An isoleucine sits in the middle of a loop, with an arginine a few residues away on either side. That loop and its neighbouring helices form the site addressed here, on a glycolipid transfer protein domain-containing protein from Aegilops tauschii subsp. strangulata. None of the binders was made or assayed, so every structure and binding effect is a prediction.

The target sequence: MLEDIGKLPSVDSTITKARAVTVFLYAHTRVLSLMREFLGKDLVRSGITRFATAYLNLESMLDNKKQLQKLFRSDQLDEMGYLKKAKGSEANKTVRSEFFWRGVDIAVKFFEPL

The starting binder, an antibody Fv: VH: QVQLQQSRAELARPGASVKMSCKASGYDFTLYEIQWVKQRPGQALEWIGYIFARIGITKNNQKFKDKATLTADKSSSTAYMQLSSLTSDDSAVYYCARLEILDAYWGQGTTLTVSS VL: DIVLTQSPAILSVTPGDSVSLSCRASQSVNDRLHWYQQRSHESPRLLITYASILASGIPSRFSGNGSGTDFTLNINSVETEDFGMYFCQQSGSWPLTFGGGTKLEIK

Modelled complex:
């Protein structure tokens, strides 16, 4: 049941994008340190299965939306050069996309009664 | 540091039941699934199931539906697996694990030996 | 259940060789294919998630590629600590399943 919700086209796309942002943030030590400075805490990270931990990752990102957007617009992150690379560029595009954040909000509402 | 500490090796007779534990530390136990995996010597790993303790949801591999029962105690951050109606085929190392996109945390394994 | 077939079963190499290990799924798992190393008497160690994402703390000589049904783990310039078992695991469909493994051994 929870896994079936995660397979809906728009929810699956949102989860995939959130995973890519999370991977970018956690794969680079300097980026991770800066993220922790801006957020004051860690995100809940996705598991390799697609359901309850994906919801918690999305909820964690939504709770920190403003801080994440501020991080990705910061001079500190831009100066590191990672945003010019493919994975960093995609993560930046995702965090700046209100379409993505609407997808996160919708997905969290699907899981919330659980 | 995330750590999963499993209970001691077990020796059991056919037909008995055993309950093994997996104690989590270094993170909020309610935020992540605990997976259970069986490994017989020289054989592939087999996924038994998971428990998500926050809301008590489990999912079991159908192969283990009547064999393994997964429970958790949030107050002690401990996951449990009970194996019932033991046979020699249940002799294996059993792992608990928390699996993420960049990290995996495995318990050290609990060896179960079922002998007459 | 999705069957993961790993080949070869045993791969004998000299340190410094570069190798590729194969994992084939009986049906598509998209990118939801993960690789583990297991040394004798140890728990599995995550190497690669989602076909190609290198896990934390794993040396860059490891890489993965593939999608759908055909996946490859690459080890560039094998080191002595790399000998042991390698398993693939899929999370694209329930139940989660593992491959039978490839033993990487010294020649």
């Amino acid at each position: 049941m929870l896994e079936d919700i995660g397979k809906l086209p728009s929810v699956d796309s949102t989860i995939t994008k959130a995973r890519a942002v999370t991977v970018f943030l956690y794969a680079h030590t300097r980026v991770l340190s800066l993220m922790r400075e801006f957020l004051g805490k860690d995100l809940v990270r996705s598991g390799i299965t697609r359901f309850a931990t994906a919801y918690l990752n999305l909820e964690s990102m939504l709770d920190n939306k403003k801080q994440l957007q501020k991080l990705f617009r910061s001079d500190q992150l831009d100066e590191m050069g990672y945003l010019k690379k493919a994975k960093g560029s995609e993560a930046n595009k995702t965090v700046r996309s209100e379409f993505f954040w609407r997808g996160v909000d919708i997905a969290v509402k699907f899981f919330e009664p659980l | 540091q995330v750590q999963l500490q499993q209970s001691r090796a077990e020796l059991a007779r056919p037909g008995a039941s055993v309950k093994m534990s997996c104690k989590a530390s270094g993170y909020d136990f309610t935020l992540y699934e605990i997976q259970w995996v069986k490994q017989r010597p020289g054989q592939a790993l087999e996924w038994i199931g998971y428990i998500f303790a926050r809301i008590g949801i489990t999912k079991n591999n159908q192969k283990f539906k009547d064999k393994a029962t997964l429970t958790a105690d949030k107050s002690s951050s401990t996951a449990y697996m009970q194996l019932s109606s033991l046979t020699s085929d249940d002799s294996a190392v059993y792992y608990c694990a928390r699996l993420e996109i960049l990290d995996a945390y495995w318990g050290q394994g609990t060896t179960l030996t079922v002998s007459s | 259940d999705i069957v993961l077939t790993q080949s070869p079963a045993i791969l004998s190499v000299t340190p410094g060789d570069s190798v590729s290990l194969s994992c084939r799924a009986s049906q598509s798992v998209n990118d939801r294919l993960h690789w583990y190393q297991q040394r004798s008497h140890e728990s599995p160690r995550l190497l690669i998630t989602y076909a190609s994402i290198l896990a934390s703390g794993i040396p860059s000589r490891f890489s993965g590629n593939g999608s759908g049904t055909d996946f490859t783990l690459n080890i560039n310039s094998v080191e002595t600590e790399d000998f042991g078992m390698y398993f693939c695991q899929q999370s694209g469909s329930w139940p989660l399943t593992f491959g039978g493994g490839t033993k990487l051994e010294i020649k």

Numbering runs sequentially along each chain rather than following an antibody scheme. Binder residues are marked heavy or light, and all others belong to the target. A script chose the substitutions and applied them to the running best, initially the starting design.

## Variant 1: Heavy 54 and 55, light 96

Heavy arginine 54 to glycine came with heavy isoleucine 55 to alanine and light leucine 96 to proline. The isoleucine had rested on Leu114, while the arginine grazed Leu56 and Glu59, and the leucine grazed Thr49. Predicted binding was sharply reduced. No reliable pose emerged, leaving lost packing and altered loop shape as possible causes.

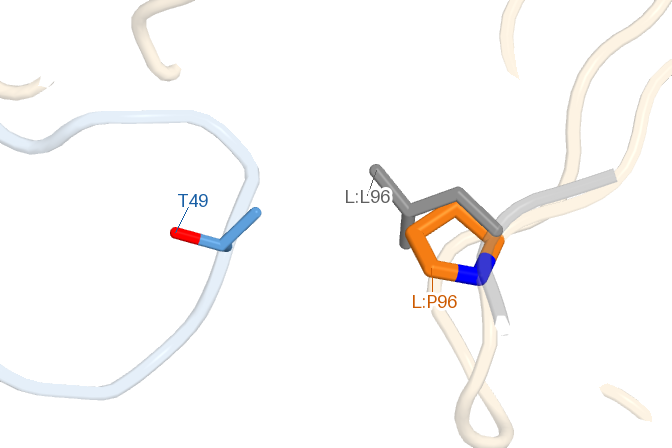
Light leucine 96 to proline near Thr49, overlaid on the earlier pose, with the old side chain gray, the new one orange and target residues blue. The close-ups each come from a single predicted structure, whose polar contacts are dashed; the text counts only contacts that most of the models share.

## Variant 2: Light 32

Light arginine 32 to glutamate reversed a positive charge lying close to Arg19 and Arg50. The variant scored below the starting design. It could not be placed confidently on the target, so contacts did not explain why a seemingly complementary charge fared poorly.

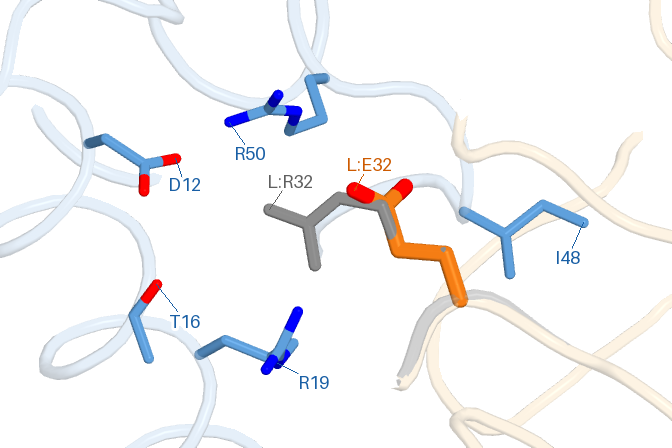
Light arginine 32 to glutamate, overlaid on the earlier pose, near Arg19, Ile48 and Arg50.

## Variant 3: Heavy 50

Heavy tyrosine 50 to glutamine replaced a ring that lay against Phe51. Predicted binding was greatly improved, making this the running best.

The glutamine still touched Phe51 and added a hydrogen bond to Thr49. Heavy Glu33 switched its hydrogen bond from Thr49 to the Ala52 backbone, and the heavy Leu31 backbone gained one to Thr53. A slimmer, polar side chain probably let this whole stretch settle against the heavy chain.

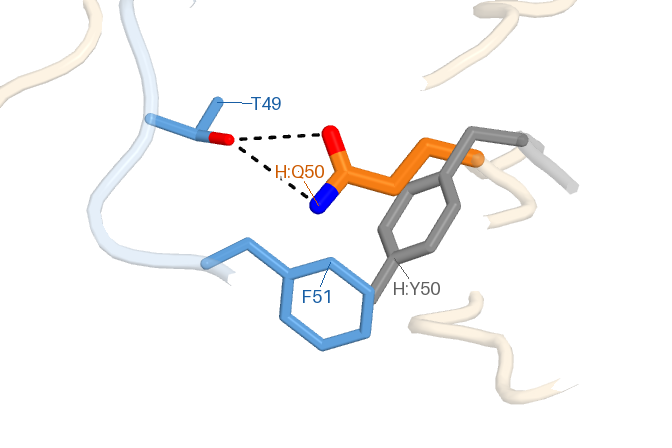
Heavy tyrosine 50 to glutamine beside Thr49 and Phe51.

## Variant 4: Heavy 50 and 103

Heavy glutamine 50 to glycine removed the side chain meeting Thr49 and Phe51, while heavy aspartate 103 to glutamate lengthened a salt-bridge partner of Arg45. The pair was predicted to be severely damaging. Losing the glutamine's contacts was a plausible cause, but there was no dependable structure to check.

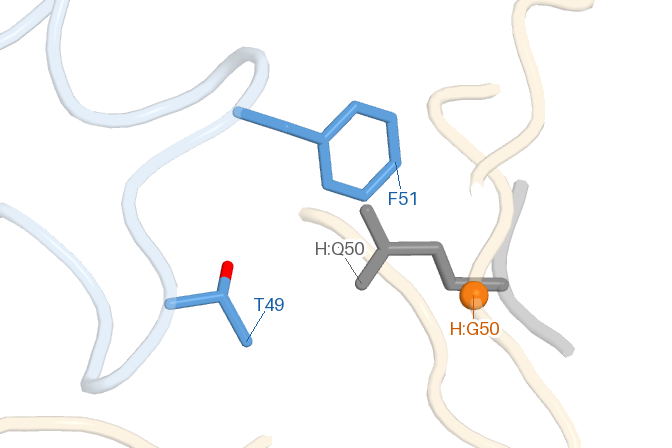
Heavy glutamine 50 to glycine with Thr49 and Phe51.

## Variant 5: Heavy 55 and 100, light 32

This variant combined heavy isoleucine 55 to lysine, heavy glutamate 100 to aspartate and light arginine 32 to glutamate. The old residues had respectively touched Leu114, paired with Arg45, and hydrogen-bonded to the Ile48 backbone while pressing against Arg50. The combination was predicted to boost binding and became the running best.

Both heavy positions kept their partners, and light Glu32 formed a salt bridge with Arg50. Turning repulsion into attraction may have helped, but that substitution had scored poorly alone. Any benefit apparently depended on heavy Gln50 or the accompanying changes.

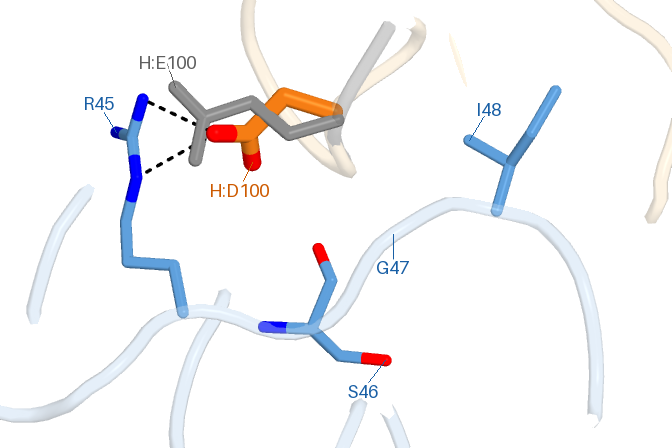
Heavy glutamate 100 to aspartate beside the loop from Arg45 to Ile48.

## Variant 6: Heavy 103, light 50 and 91

Heavy aspartate 103 to glutamate returned, alongside light tyrosine 50 to isoleucine and light serine 91 to aspartate. The original aspartate had paired with Arg45, the tyrosine had covered Arg19 and Ile48, and the serine had hydrogen-bonded to the Ile48 backbone. The result scored far below the running best.

Light Asp91 gained a salt bridge to Arg19 as light Asp31 lost its own, and the other new residues only skimmed the target. Placing a charge against nonpolar Ile48 may have added to those losses.

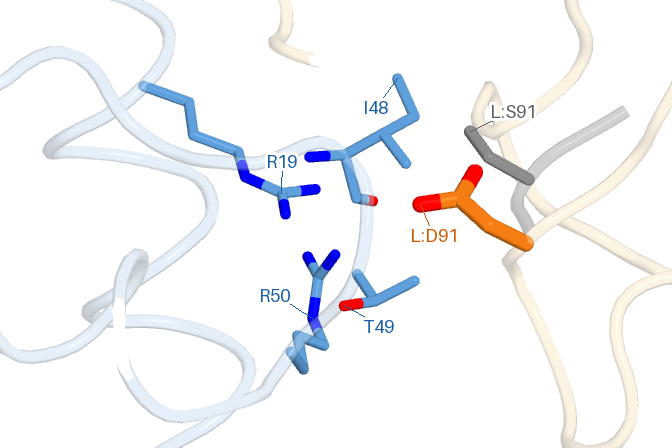
Light serine 91 to aspartate among Arg19, Ile48, Thr49 and Arg50.

## Variant 7: Heavy 32

Heavy tyrosine 32 to leucine changed a residue that contacted Arg45 and Thr53 and hydrogen-bonded to the Arg45 backbone. This was expected to reduce affinity. Leucine reached Ser46 and Thr53 but had no hydroxyl for that bond, and heavy Leu31 lost its bond to Thr53. These losses may have mattered when too little offset them.

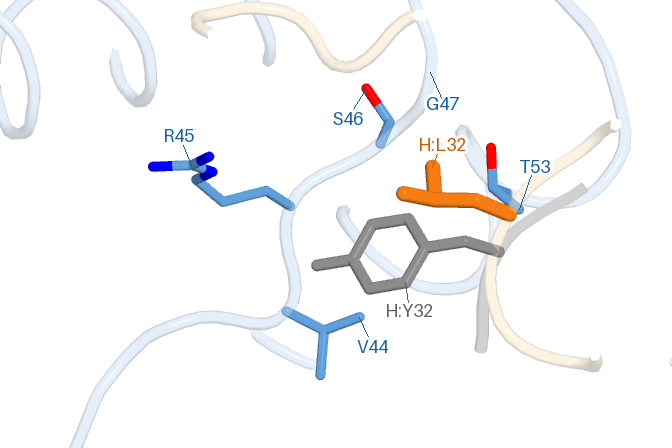
Heavy tyrosine 32 to leucine near Arg45, Ser46 and Thr53.

## Variant 8: Heavy 59 and 100

Heavy lysine 59 to leucine altered a contact with Phe51, and heavy aspartate 100 to proline replaced an acid paired with Arg45. Together they were predicted to diminish binding greatly. The complex could not be modelled with confidence, although proline could have distorted the binding loop besides removing its charge.

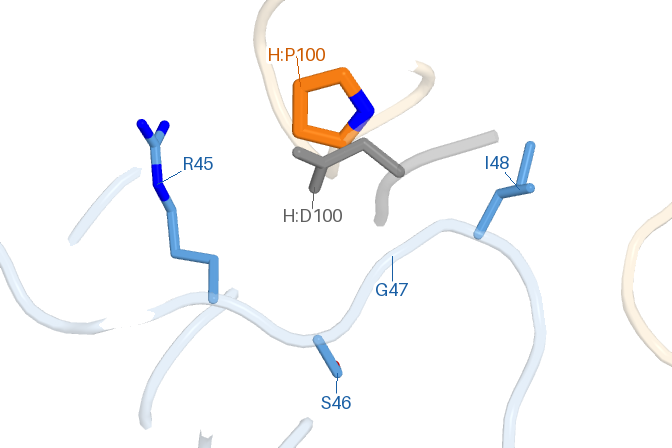
Heavy aspartate 100 to proline with Arg45, Ser46, Gly47 and Ile48.

## Variant 9: Heavy 31, 50 and 101

Heavy leucine 31 to lysine accompanied heavy glutamine 50 to leucine and heavy isoleucine 101 to asparagine. Previously, the leucine's backbone had hydrogen-bonded to Thr53, the glutamine had engaged Thr49 and Phe51, and the isoleucine had nestled among Arg19, Thr22, Val23 and Ser46. Predicted binding was reduced.

Heavy Lys31 kept the backbone bond, but heavy Leu50 lost Thr49. Heavy Asn101 traded contact with Arg19 and Thr22 for extra hydrogen bonding to Ser46, and heavy Asp100 separated from Arg45. The new polar contacts apparently did not repay the losses.

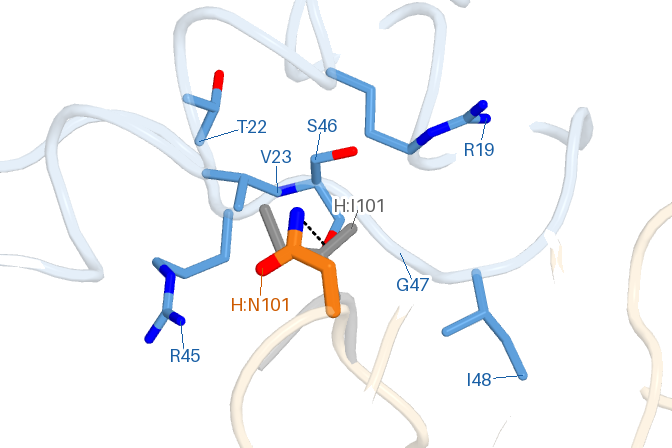
Heavy isoleucine 101 to asparagine among Arg19, Thr22, Val23 and Ser46.

## Variant 10: Heavy 32, light 91

Heavy tyrosine 32 to serine and light serine 91 to tryptophan replaced residues hydrogen-bonded to the backbones of Arg45 and Ile48, respectively. Predicted binding was essentially unchanged, and neither was kept.

Both bonds disappeared, but the tryptophan lay against Ile48, which heavy Ile101 now touched too. Given the cost of leucine at heavy 32, added packing may have compensated here, though serine might simply have been easier to accommodate.

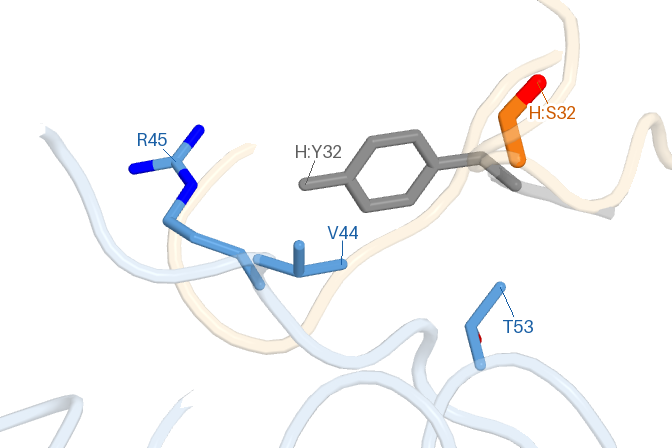
Heavy tyrosine 32 to serine near Val44, Arg45 and Thr53.

## Variant 11: Heavy 55 and 102

Heavy lysine 55 to aspartate changed the residue against Leu114, and heavy leucine 102 to tyrosine enlarged the one against Tyr26 and Ala27. These were predicted to be strongly damaging.

The tyrosine retained both partners and added a hydrogen bond to the Tyr26 backbone, whereas the aspartate made no lasting contact. A short acid probably suited Leu114 poorly, although strain from the larger ring could not be excluded.

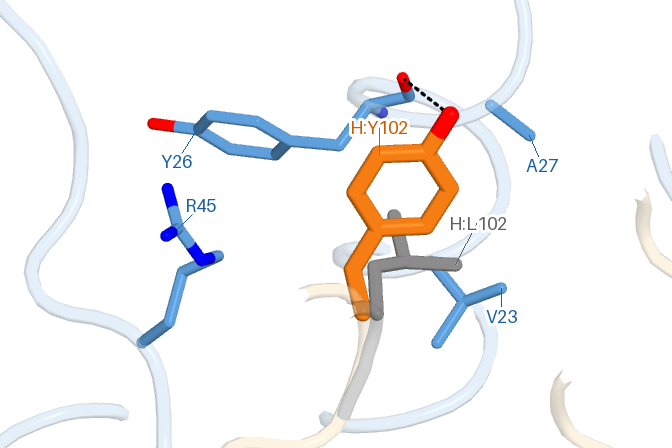
Heavy leucine 102 to tyrosine beside Val23, Tyr26, Ala27 and Arg45.

## Variant 12: Heavy 58, 99 and 103

The substitutions were heavy threonine 58 to methionine, heavy leucine 99 to tyrosine and heavy aspartate 103 to glutamate. The threonine had brushed Phe51, the leucine had held Ile48 through packing and a backbone hydrogen bond, and the aspartate had paired with Arg45. The variant scored about level with the running best and was set aside.

Methionine stayed peripheral, tyrosine kept the packing without the bond, and glutamate left Arg45. That salt bridge therefore seemed dispensable in this setting.

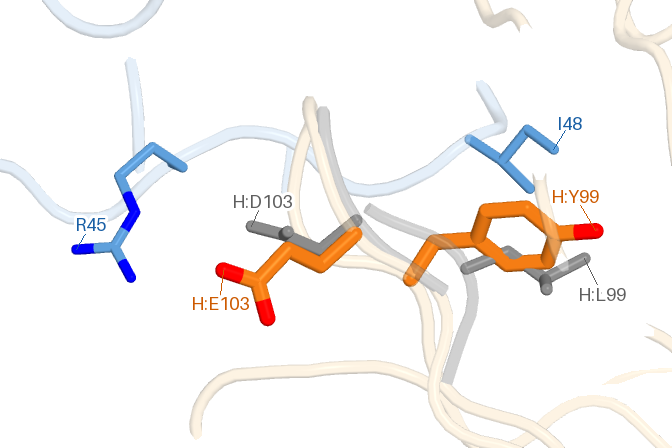
Heavy leucine 99 to tyrosine and heavy aspartate 103 to glutamate with Arg45 and Ile48.

## Variant 13: Heavy 52, light 91

Heavy phenylalanine 52 to leucine removed a ring touching Phe51, Ala52 and Leu56, while light serine 91 to glycine removed a hydroxyl bonded to the Ile48 backbone. The pair was expected to reduce affinity. Leucine no longer reached Phe51 and glycine scarcely met Ile48, so either could have been responsible. A new salt bridge from heavy Arg54 to Glu59 was apparently insufficient compensation.

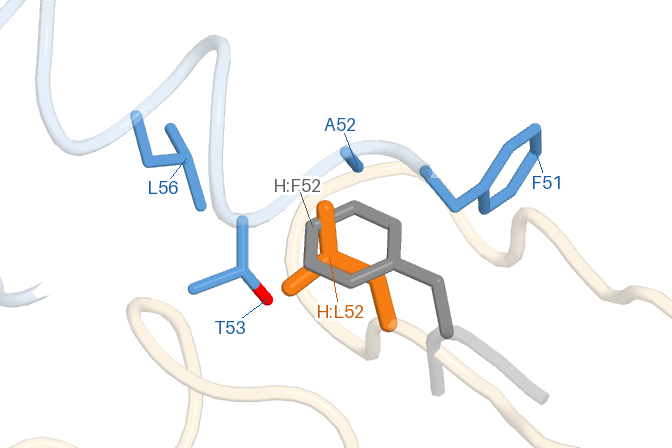
Heavy phenylalanine 52 to leucine among Phe51, Ala52, Thr53 and Leu56.

## Variant 14: Heavy 52

Heavy phenylalanine 52 to leucine then appeared alone, at the same patch of Phe51, Ala52 and Leu56. It scored below the running best. Again the Phe51 contact vanished, along with the heavy Leu31 bond to Thr53, suggesting that the broad ring spanned this surface better than a branched side chain.

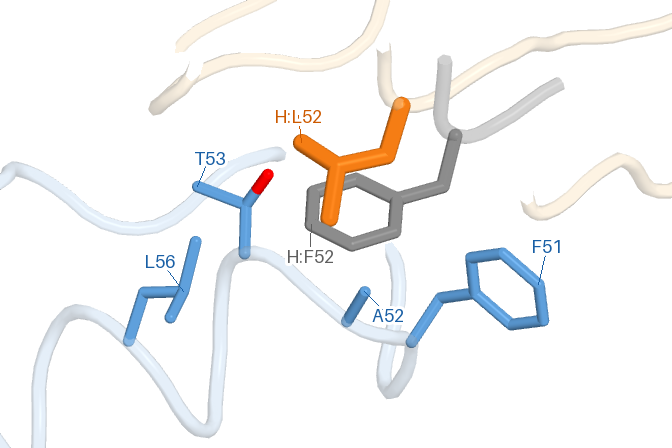
Heavy phenylalanine 52 to leucine beside Phe51, Ala52 and Leu56.

## Variant 15: Heavy 31 and 55

Heavy leucine 31 to tyrosine and heavy lysine 55 to arginine enlarged residues that had made a backbone bond to Thr53 and leaned on Leu114, respectively. They were predicted to diminish binding. Both interactions survived, and the tyrosine added packing with Val44 and Leu56, so the contacts offered no clear explanation.

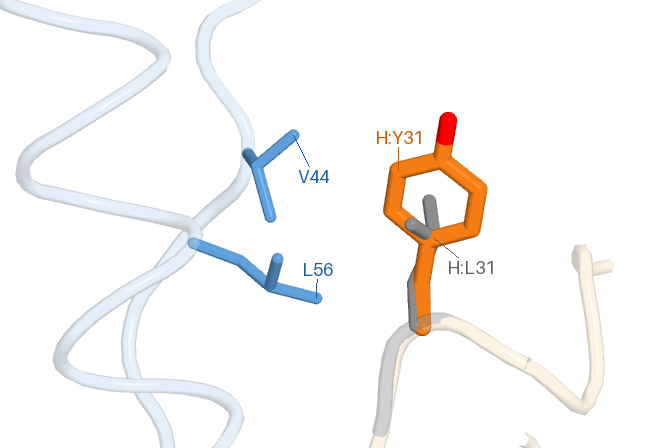
Heavy leucine 31 to tyrosine next to Val44 and Leu56.

## Variant 16: Heavy 101

Heavy isoleucine 101 to valine trimmed the side chain lying among Arg19, Thr22, Val23 and Ser46. It was predicted to be tolerated, with no clear gain, and was not adopted. Valine lost Thr22 but kept the other partners and the backbone hydrogen bond to Ser46, which seemed sufficient.

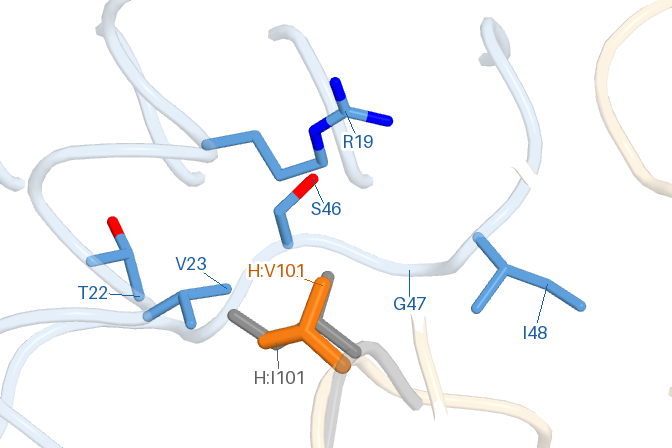
Heavy isoleucine 101 to valine among Arg19, Thr22, Val23 and Ser46.

## Variant 17: Heavy 101, light 50

Heavy isoleucine 101 to valine recurred beside Val23 and Ser46, now with light tyrosine 50 to leucine, which replaced the ring covering Arg19 and Ile48. The pair was expected to enhance affinity and became the running best.

Light Leu50 kept Arg19, while heavy Val101 picked up Ile48. Light Glu32 took over the Arg19 salt bridge from light Asp31, and heavy Asp100 released Arg45. Since valine alone had been neutral, the leucine likely made the difference, perhaps by giving its neighbours room to repack. It may still have needed the valine, and the similar isoleucine had been part of the poorly scoring variant 6.

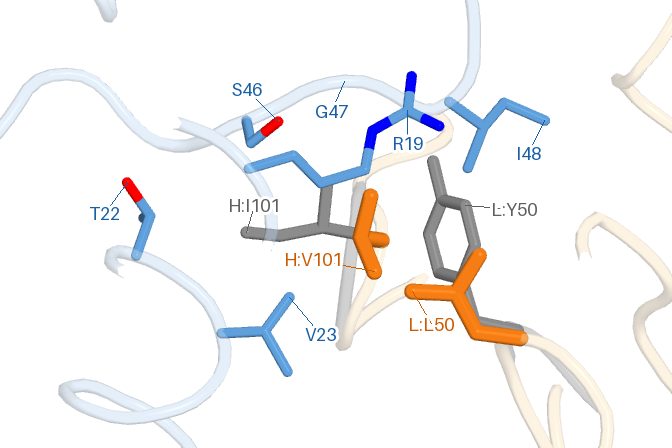
Heavy isoleucine 101 to valine and light tyrosine 50 to leucine near Arg19, Val23, Ser46 and Ile48.

## The final design

Variant 17 was the overall best, with predicted binding far above the start and a confidently modelled interface. It carried heavy Gln50, Lys55, Asp100 and Val101, together with light Glu32 and Leu50.

Its sequence: VH: QVQLQQSRAELARPGASVKMSCKASGYDFTLYEIQWVKQRPGQALEWIGQIFARKGITKNNQKFKDKATLTADKSSSTAYMQLSSLTSDDSAVYYCARLDVLDAYWGQGTTLTVSS VL: DIVLTQSPAILSVTPGDSVSLSCRASQSVNDELHWYQQRSHESPRLLITLASILASGIPSRFSGNGSGTDFTLNINSVETEDFGMYFCQQSGSWPLTFGGGTKLEIK

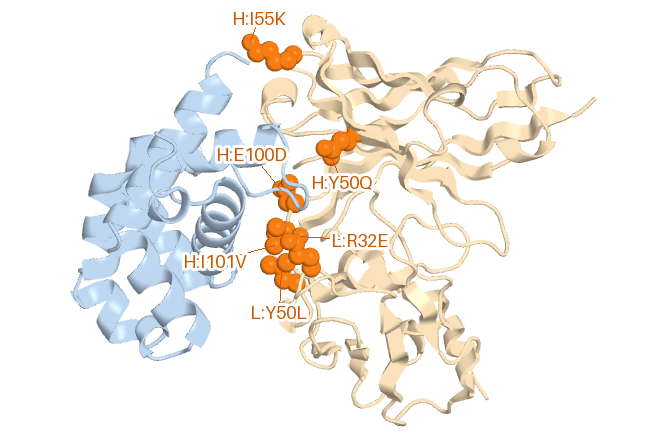
The final complex, with the target pale blue, the binder pale orange and side chains that differ from the start as orange spheres.

## What this target wants

The predictions favored a binder that gripped the stretch from Arg45 to Thr53 with both hydrogen bonds and nonpolar packing. The clearest preferences were glutamine at heavy 50 for Thr49 and Phe51, phenylalanine at heavy 52 across Phe51, Ala52 and Leu56, and tyrosine over leucine at heavy 32. Heavy Glu33, heavy Leu99 and light Ser91 completed that grip, though none was varied alone.

Around Arg19 and Val23, the models favored aliphatic side chains: valine or isoleucine at heavy 101, leucine at heavy 102, and leucine at light 50 alongside the valine. The best combination also placed a lysine at heavy 55 against Leu114, an acid near Arg45, and a glutamate at light 32 between Arg19 and Arg50, although that charge reversal was unfavorable on its own in the starting design.

The predictions argued against leucine at heavy 32 or 52. More tentatively, because these changes came in groups, they also disfavored glycine or proline at contact positions and aspartate against Leu114 or at light 91 beside Ile48.